# Swapping interface residues in an antibody Fv against CopC

A lysine on one of the target's strands, ringed by acidic side chains from the antibody, was the most distinctive residue of this site. The target was CopC, a copper homeostasis periplasmic binding protein from Oxalobacteraceae.

Target sequence: MKTKNIASALALGIGALASAGAHAHAKIEVAEPKANSELAAAPKVISLQFNERLEPAFSKIELFDGKEATIKLPKAAVDKTDPKKMTAQLPSLRAGQYLVRWTAMTRDGHKVKGDYRFKVK

Starting Fv: VH: QVQLVQSGAEVKKPGASVKVSCKASGYNFTLYNMNWVRQAPRQGLEWMGMIDPEDGETRYAQKFKDRVTMTRDTSTSTVYMELSSLRSEDTAVYYCARSEFFYDAQPFQYWGQGTLVTVSS VL: DIVMTQTPLSLSVTPGQPASISCRSSESLYHNVYGQLLYWYLHKPGQPPQLLIYLASNRFSGVPDRFSGSGSGTDFTLKISRVEAEDVGVYYCMQSHDETPTFGGGTKVEIK

The two are predicted to dock like this:
């Protein structure tokens, strides 16, 4: 592929722009609480780190309890000093299982979803 | 108790379409993806695609993307898989299987009983 | 797509003896948040597949402790410490590291 001749690759419909996989999807890199962890104390915040900058308007964090009922959270905040990071403040959580469901919208308009679980002892 | 109940066996002629249903119960239907996996006689397992029941977003294996359509009805907690332009090699048992939402697919924890589709002239 | 290669293709085991099944992937299955995105299923005749092991080494609910998974990167193993008659079937590994889950070709386990 001629990496500097994107216009000519588009004319053929082959080869093309930068690989779709290179910047097509945000990937989660860090989750706090950690996925599949058991915590002695209830966490106060969910903090998620991604490999790409997030668009705040369409990025979100949702939380569900062990009965899969929604736990209402304030809107997740994209960190002003690290725009690859978003956080959500948590209410006081009881002992139990929790499901975190997240949506990451990148500034180029791609949306990715995921989830993970943690337990509070 | 999580349960996935599929529609009954089908016999089809080449060129026809088939639509298989998968009714879910025992969990919050919109919190999990639904996948379709098939097995032709004396063959291995083959992932066909998945649907997010919350918004209807789908992801299809490249092999099937021109012939498969997955839909859902949240009011009946039911997912549908339609495969068109059938041919004899589409004879298989078709399974629905629930997974969690994260981007890089999760375990298929619960499976339907399977639906035999026979394509014969 | 990530290619999953299982060995052996079949395995005939004396009851009560161990069995070991290998799965190799064409790419690393490691994920920073989730670990090894590798799963094991058992497909018994006349039943749907059932999940045995998730994330390489965790037994799914209700799976007997004679089943164990191990491995990392591209090399994974399922072990059955003492094979029982109910363990007969075809075992599949699966990866979920990319957007297209793919299965290994299967390993048939039967009793001598």
């Amino acid at each position: 592929m001629k990496t500097k001749n994107i216009a000519s690759a588009l004319a053929l419909g082959i080869g093309a722009l930068a690989s779709a996989g290179a910047h097509a999807h945000a990937k989660i890199e860090v989750a706090e609480p950690k996925a599949n962890s058991e915590l002695a104390a209830a966490p106060k915040v969910i903090s998620l780190q991604f490999n790409e900058r997030l668009e705040p308007a369409f990025s979100k964090i949702e939380l569900f309890d062990g009965k899969e009922a929604t736990i209402k959270l304030p809107k997740a905040a994209v960190d002003k000093t690290d725009p690859k990071k978003m956080t959500a403040q948590l209410p006081s959580l009881r002992a139990g299982q929790y499901l975190v469901r997240w949506t990451a919208m990148t500034r180029d308009g791609h949306k990715v979803k995921g989830d993970y679980r943690f337990k509070v002892k | 108790q999580v349960q996935l109940v599929q529609s009954g066996a089908e016999v089809k002629k080449p060129g026809a379409s088939v639509k298989v249903s998968c009714k879910a119960s025992g969990y919050n239907f919109t919190l999990y993806n639904m996948n379709w996996v098939r097995q032709a006689p004396r063959q291995g397992l083959e992932w066909m695609g998945m649907i997010d029941p919350e918004d209807g977003e789908t992801r299809y294996a490249q092999k099937f993307k021109d012939r498969v359509t997955m839909t859902r009805d949240t009011s009946t907690s039911t997912v549908y898989m339609e495969l068109s332009s059938l041919r004899s090699e589409d004879t298989a048992v078709y399974y629905c299987a629930r997974s969690e939402f994260f981007y890089d697919a999760q375990p298929f924890q619960y499976w339907g009983q399977g639906t035999l589709v026979t394509v014969s002239s | 797509d990530i290619v999953m290669t299982q060995t052996p293709l079949s395995l005939s085991v004396t009851p009560g003896q161990p069995a070991s099944i290998s799965c190799r992937s064409s790419e690393s299955l490691y994920h920073n948040v989730y670990g090894q995105l590798l799963y094991w299923y058992l497909h018994k005749p006349g039943q749907p597949p059932q999940l045995l092991i998730y994330l390489a080494s965790n037994r799914f609910s209700g799976v007997p402790d004679r089943f164990s998974g191990s491995g990392s990167g591209t090399d994974f193993t399922l072990k059955i410490s003492r094979v029982e008659a109910e363990d007969v079937g075809v075992y599949y590994c699966m990866q979920s590291h990319d957007e297209t889950p793919t299965f290994g070709g299967g390993t048939k386990v039967e009793i001598k």

That lysine was CopC K113, and its partners were VH D52, D55 and E57. Antibody residues carry a VH or VL label and are numbered sequentially along each chain. All structures and outcomes here were computed, with nothing measured at the bench. Each variant was compared with the parent sequence, meaning the best design up to that point.

## 1. VH Y32->S

In CDR-H1, VH Y32 lay against CopC E68 and hydrogen bonded to both E68 and R117. With serine, predicted binding was about the same, and the parent sequence stayed. Serine made no lasting contact, while VH Y103 gained packing against CopC K113. Either the tyrosine contributed little or that gain offset its loss.

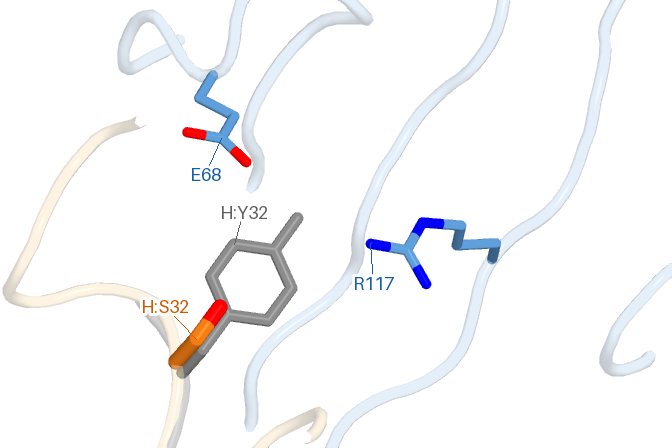
VH Y32->S, with the old side chain in gray, the new one in orange, and CopC E68 and R117 in blue. Only one of the repeated predictions is pictured each time, with dashes for its possible hydrogen bonds; the description keeps to bonds found in a majority of the models.

## 2. VH F101->R

VH F101, in CDR-H3, rested against CopC R101 and D115, with its backbone hydrogen bonded to D115. Arginine left the modelled interface about as good as before and was not kept. The pose shifted: arginine packed against CopC R101, K113 and G114, the D115 bond survived, and the VH L31 backbone bonded to CopC R101. Repulsion from the nearby positive charges may have cancelled any benefit.

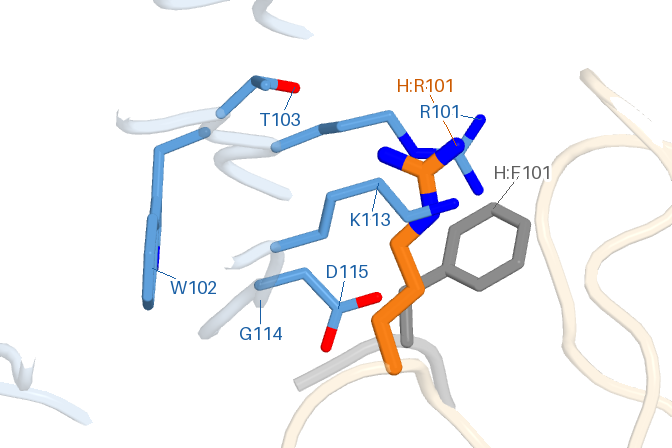
VH F101->R among CopC R101, K113, G114 and D115.

## 3. VH F102->S

The next CDR-H3 residue, VH F102, sat against CopC G114. The serine variant was predicted to bind better and became the parent sequence. Serine still touched G114, and VH Y103 gained packing against CopC K113. A small side chain probably let the loop settle more closely along the strand.

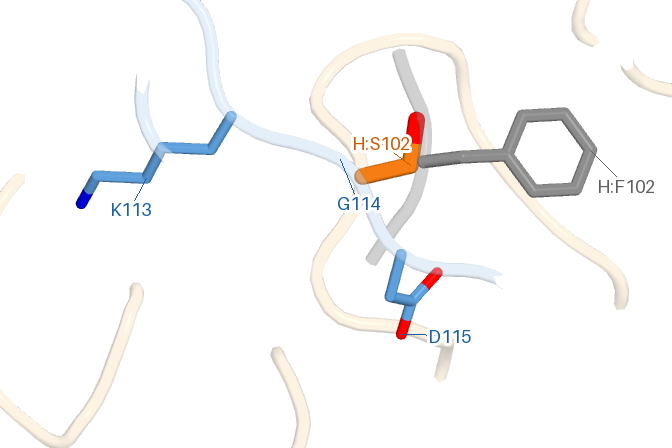
VH F102->S beside CopC K113, G114 and D115.

## 4. VH N28->H

VH N28 in CDR-H1 touched CopC E68 and bonded to it through its own backbone. Histidine made no real difference to predicted binding, so asparagine stayed. Both contacts persisted, which likely explains the tie, although VL N32 added a hydrogen bond to the CopC E29 backbone.

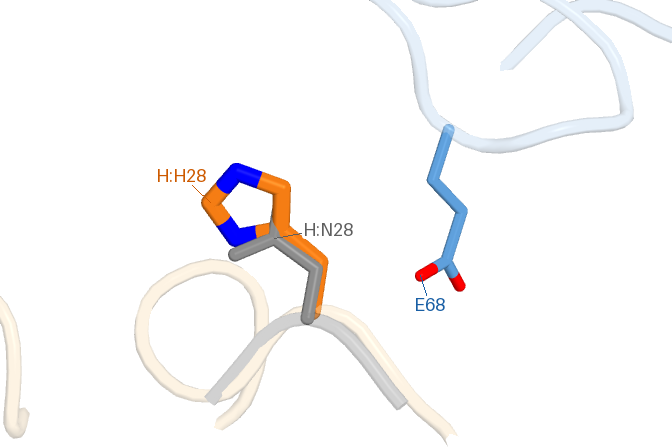
VH N28->H next to CopC E68.

## 5. VL H31->F

In CDR-L1, VL H31 only grazed CopC I28. The modelled interface deteriorated with phenylalanine, and the swap was dropped. The new ring lay against CopC K27 and I28, and VL N32 bonded to the E29 backbone. These added contacts do not explain the decline.

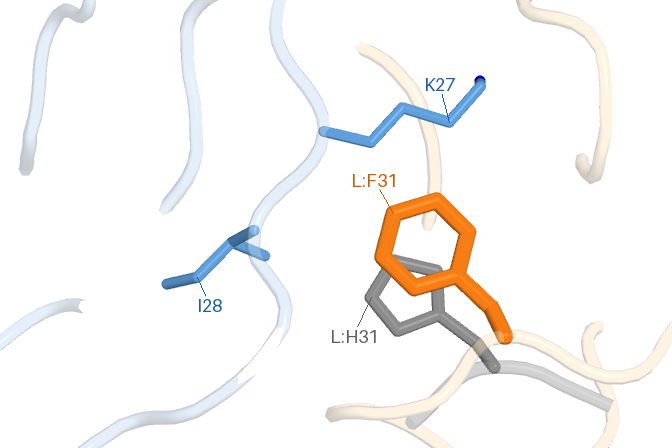
VL H31->F with CopC K27 and I28.

## 6. VH N28->R

VH N28, still contacting only CopC E68, was swapped for arginine. Predicted binding was stronger, and this variant became the parent sequence. Arginine kept the E68 contacts, reached CopC F64, and hydrogen bonded to T70 and the E68 backbone. Its length and hydrogen bond donors seemed to suit this loop, and a positive charge near the glutamate may also have helped.

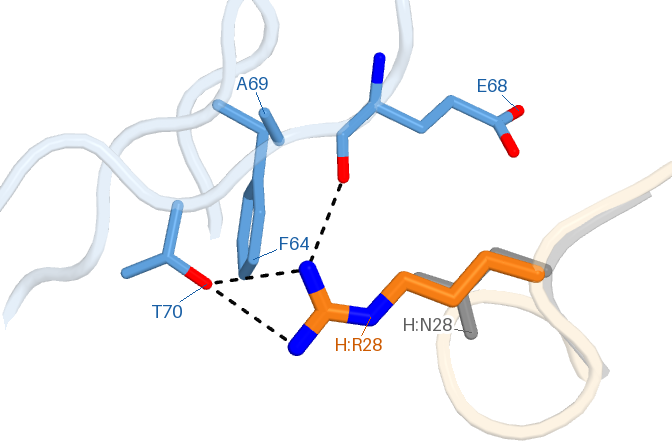
VH N28->R alongside CopC F64, E68, A69 and T70.

## 7. VH F101->R

In the parent sequence now carrying VH R28 and S102, VH F101 touched CopC R101, K113, G114 and D115, with a backbone bond to D115. On this background arginine improved the modelled interface and was carried forward. It packed against CopC R101 and K113, kept the D115 bond, and added hydrogen bonds to T103 and the W102 backbone. Those bonds, absent in variant 2, plausibly outweighed the charge repulsion. A swap that looks neutral can behave differently once other residues have changed.

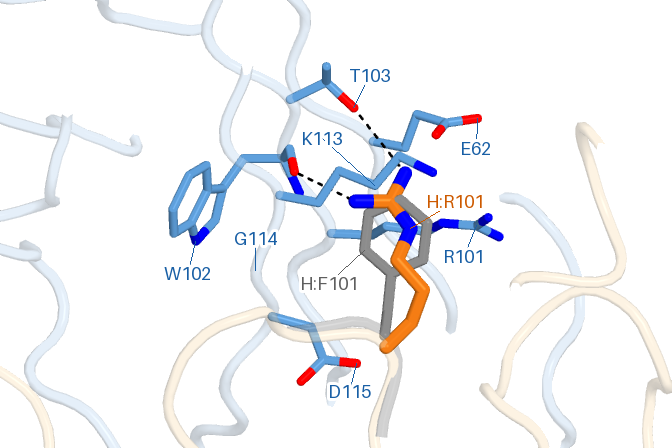
VH F101->R with CopC R101, W102, T103, K113 and D115.

## 8. VH S102->T

VH S102, lying against CopC G114, was swapped for threonine, which adds a methyl group. The variant was predicted to bind worse, so serine remained. Threonine still touched G114, but VH Y103 lost its packing against CopC V112 and K113 and its main-chain pairing with K113. New contacts from VH R101 to CopC D115 and from VL N32 to E29 did not compensate. As with phenylalanine, extra bulk probably disturbed the loop's fit.

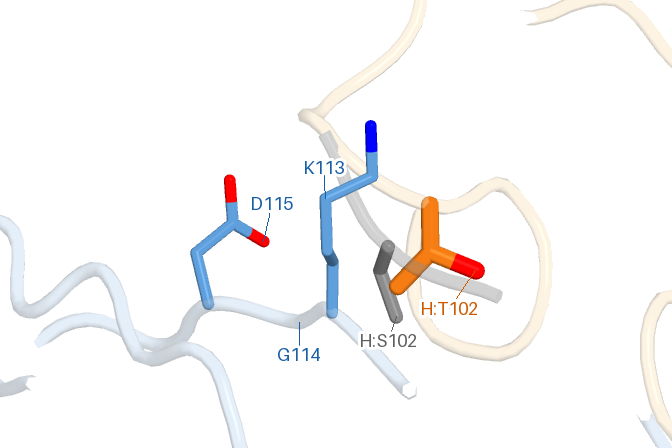
VH S102->T near CopC K113, G114 and D115.

## 9. VH R101->P

VH R101 packed against CopC R101 and K113 and hydrogen bonded to W102, T103 and D115. Proline made predicted binding far weaker and was discarded. It merely touched D115, and VH Y103 lost its backbone bond to CopC K113. Proline lacks both arginine's reach and a backbone NH, and it likely distorted the loop. A new salt bridge from VH D52 to CopC R101 and a bond from the VH S102 backbone to D115 were not enough.

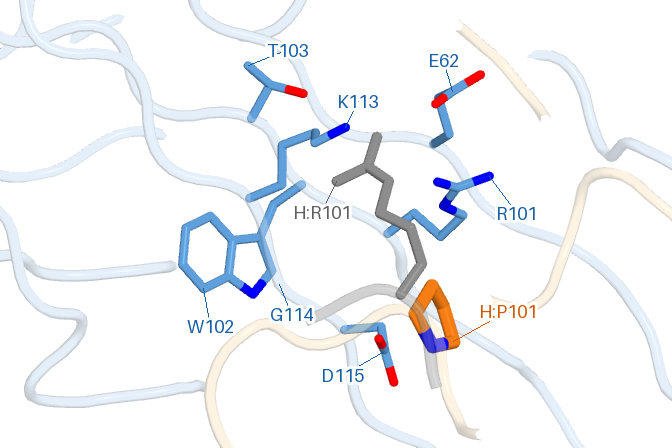
VH R101->P among CopC R101, W102, T103, K113 and D115.

## 10. VL D98->S

VL D98 in CDR-L3 had no persistent contact with CopC. Predicted binding was weaker with serine, and aspartate was retained. Serine made no stable contact either, so the contacts leave this result unexplained.

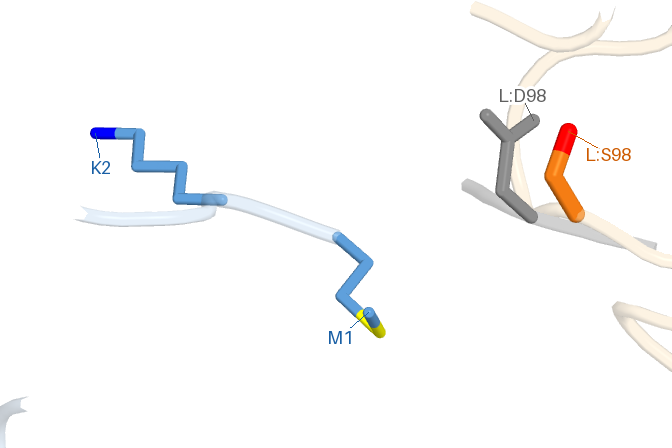
VL D98->S, with CopC M1 and K2.

## 11. VL Y34->W

VL Y34 in CDR-L1 hydrogen bonded to the backbone of CopC D115. With tryptophan the modelled interface deteriorated sharply, and the swap was dropped. The larger ring lost that bond and lay against CopC I28. Contacts from VH Y32 to CopC E68 and from VH S102 to G114 also suffered, although VH R101 rearranged to form a salt bridge with D115 and the VH L31 backbone bonded to CopC R101. Losing the hydroxyl while adding bulk apparently unsettled both chains.

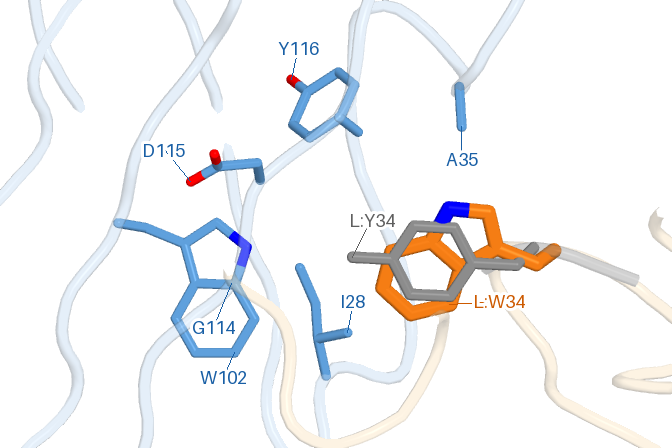
VL Y34->W beside CopC I28, G114, D115 and Y116.

## 12. VL E99->S

VL E99 in CDR-L3 had bonded to CopC H25 in the starting design but held no stable contact in the current parent sequence. The serine variant was predicted to bind about equally well and was not adopted. Serine also stayed unengaged, suggesting that this side chain mattered little.

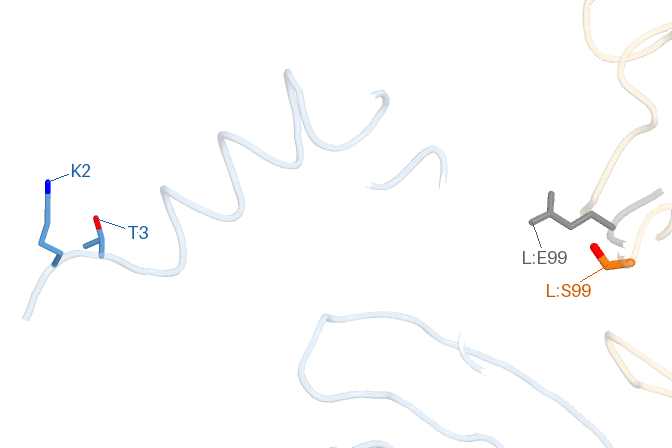
VL E99->S, with CopC K2 and T3.

## 13. VL D98->E

VL D98, which held on to nothing in CopC, was lengthened to glutamate. Predicted binding was essentially unchanged, as was the parent sequence. Glutamate found no lasting partner. Since serine had fared worse, negative charge here may have helped indirectly.

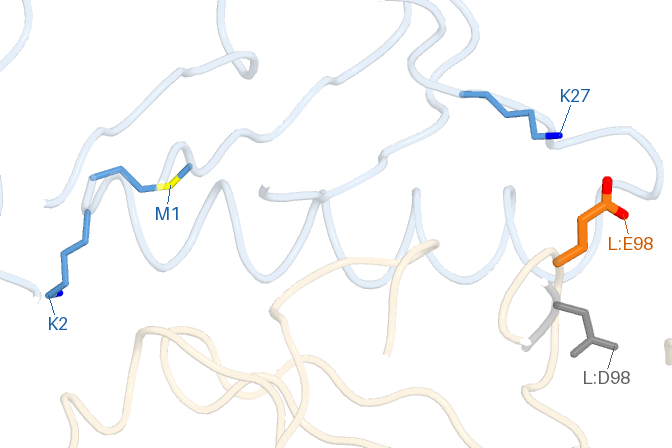
VL D98->E, with CopC M1, K2 and K27.

## 14. VL E99->D

The unengaged VL E99 was shortened to aspartate. The modelled interface held level, and glutamate stayed. Aspartate just brushed CopC H25, consistent with a tolerant position at the rim.

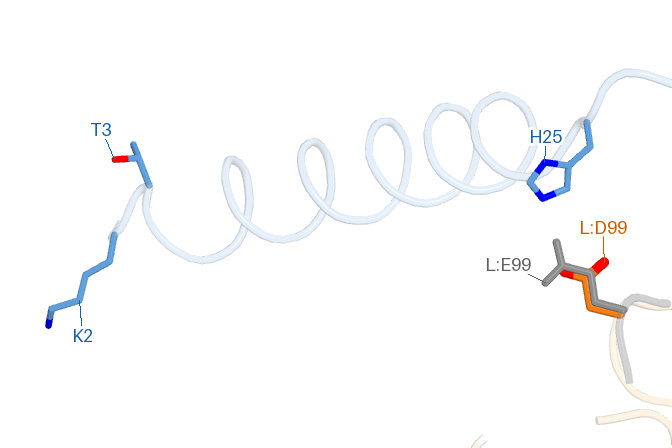
VL E99->D, with CopC K2, T3 and H25.

## 15. VH Y27->N

VH Y27 in CDR-H1 made only glancing contact with CopC E68. Asparagine weakened predicted binding and was not kept. It touched E68 just as lightly, but VH S102 came away from CopC G114. The aromatic ring may have supported the antibody's own loop structure.

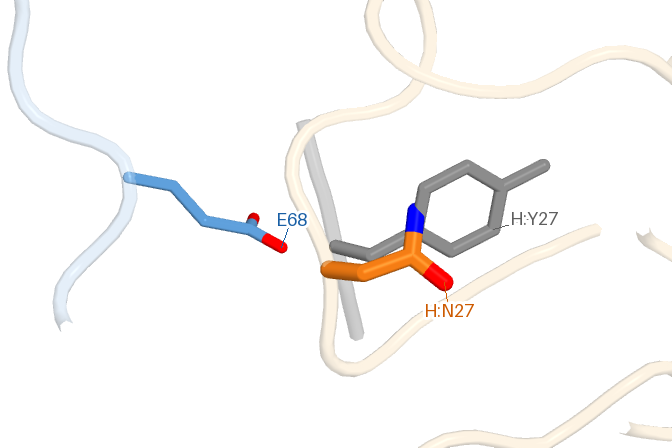
VH Y27->N near CopC E68.

## 16. VH R28->I

VH R28 lay against CopC F64 and E68 and hydrogen bonded to E68 and T70. The isoleucine variant was predicted to bind worse, so arginine stayed. Only the packing against E68 survived, presumably because isoleucine was too short to reach F64 and had no polar group to offer the loop.

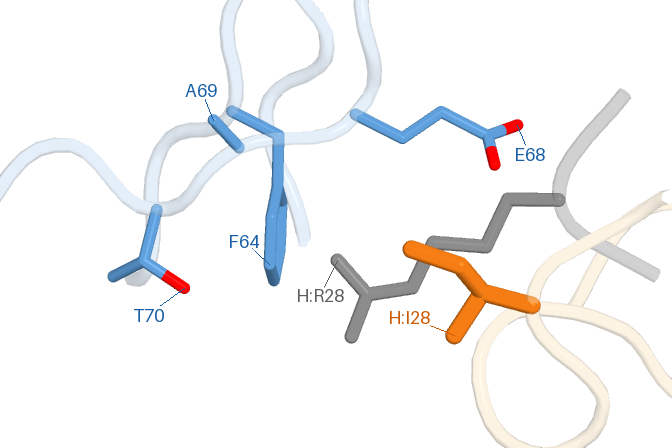
VH R28->I alongside CopC F64, E68, A69 and T70.

## 17. VL Y34->F

This swap removed just the hydroxyl of VL Y34, which bonded to the CopC D115 backbone. The modelled interface deteriorated, and tyrosine was retained. Phenylalanine settled against CopC A35 and Y116, while VH R101 lost its bond to T103 and VH S102 its contact with G114. Together with the tryptophan result, this suggested that the hydroxyl helped position the Fv on the strand.

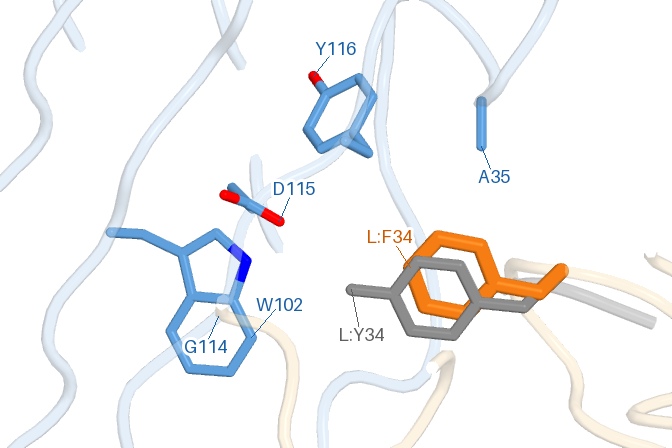
VL Y34->F among CopC A35, G114, D115 and Y116.

## The resulting design and what CopC wants

The best design was variant 7, combining VH N28->R, F101->R and F102->S. It was predicted to bind far better than the start, and its interface was modelled with confidence.

Final Fv: VH: QVQLVQSGAEVKKPGASVKVSCKASGYRFTLYNMNWVRQAPRQGLEWMGMIDPEDGETRYAQKFKDRVTMTRDTSTSTVYMELSSLRSEDTAVYYCARSERSYDAQPFQYWGQGTLVTVSS VL: DIVMTQTPLSLSVTPGQPASISCRSSESLYHNVYGQLLYWYLHKPGQPPQLLIYLASNRFSGVPDRFSGSGSGTDFTLKISRVEAEDVGVYYCMQSHDETPTFGGGTKVEIK

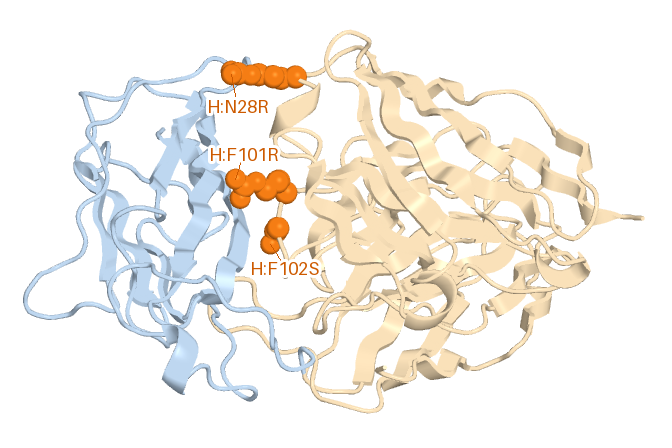
The whole final complex, with CopC in pale blue, the Fv in pale orange and the side chains that differ from the start as orange spheres.

The predictions favored a CDR-H3 fitted closely along CopC V112 to D115. That meant a small serine at VH 102, room for VH Y103 to pair its backbone with K113, and, on that background, an arginine at VH 101 reaching W102 and T103. On either side, they favored a long hydrogen bond donor at VH 28 for the CopC E68 to T70 loop, and a tyrosine hydroxyl at VL 34 for the D115 backbone.

Acidic VH residues met the target's basic ones in the final model: VH D52, D55 and E57 at CopC K113, VH E54 at R101, and VH E100 at R117. None was swapped, so their individual worth was untested.

The predictions argued most strongly against proline at VH 101 and tryptophan at VL 34. They also disfavored extra bulk at VH 102, isoleucine at VH 28, asparagine at VH 27, phenylalanine at VL 31 or 34, and serine in place of the acid at VL 98. VH 32 and VL 99 tolerated the swaps tried.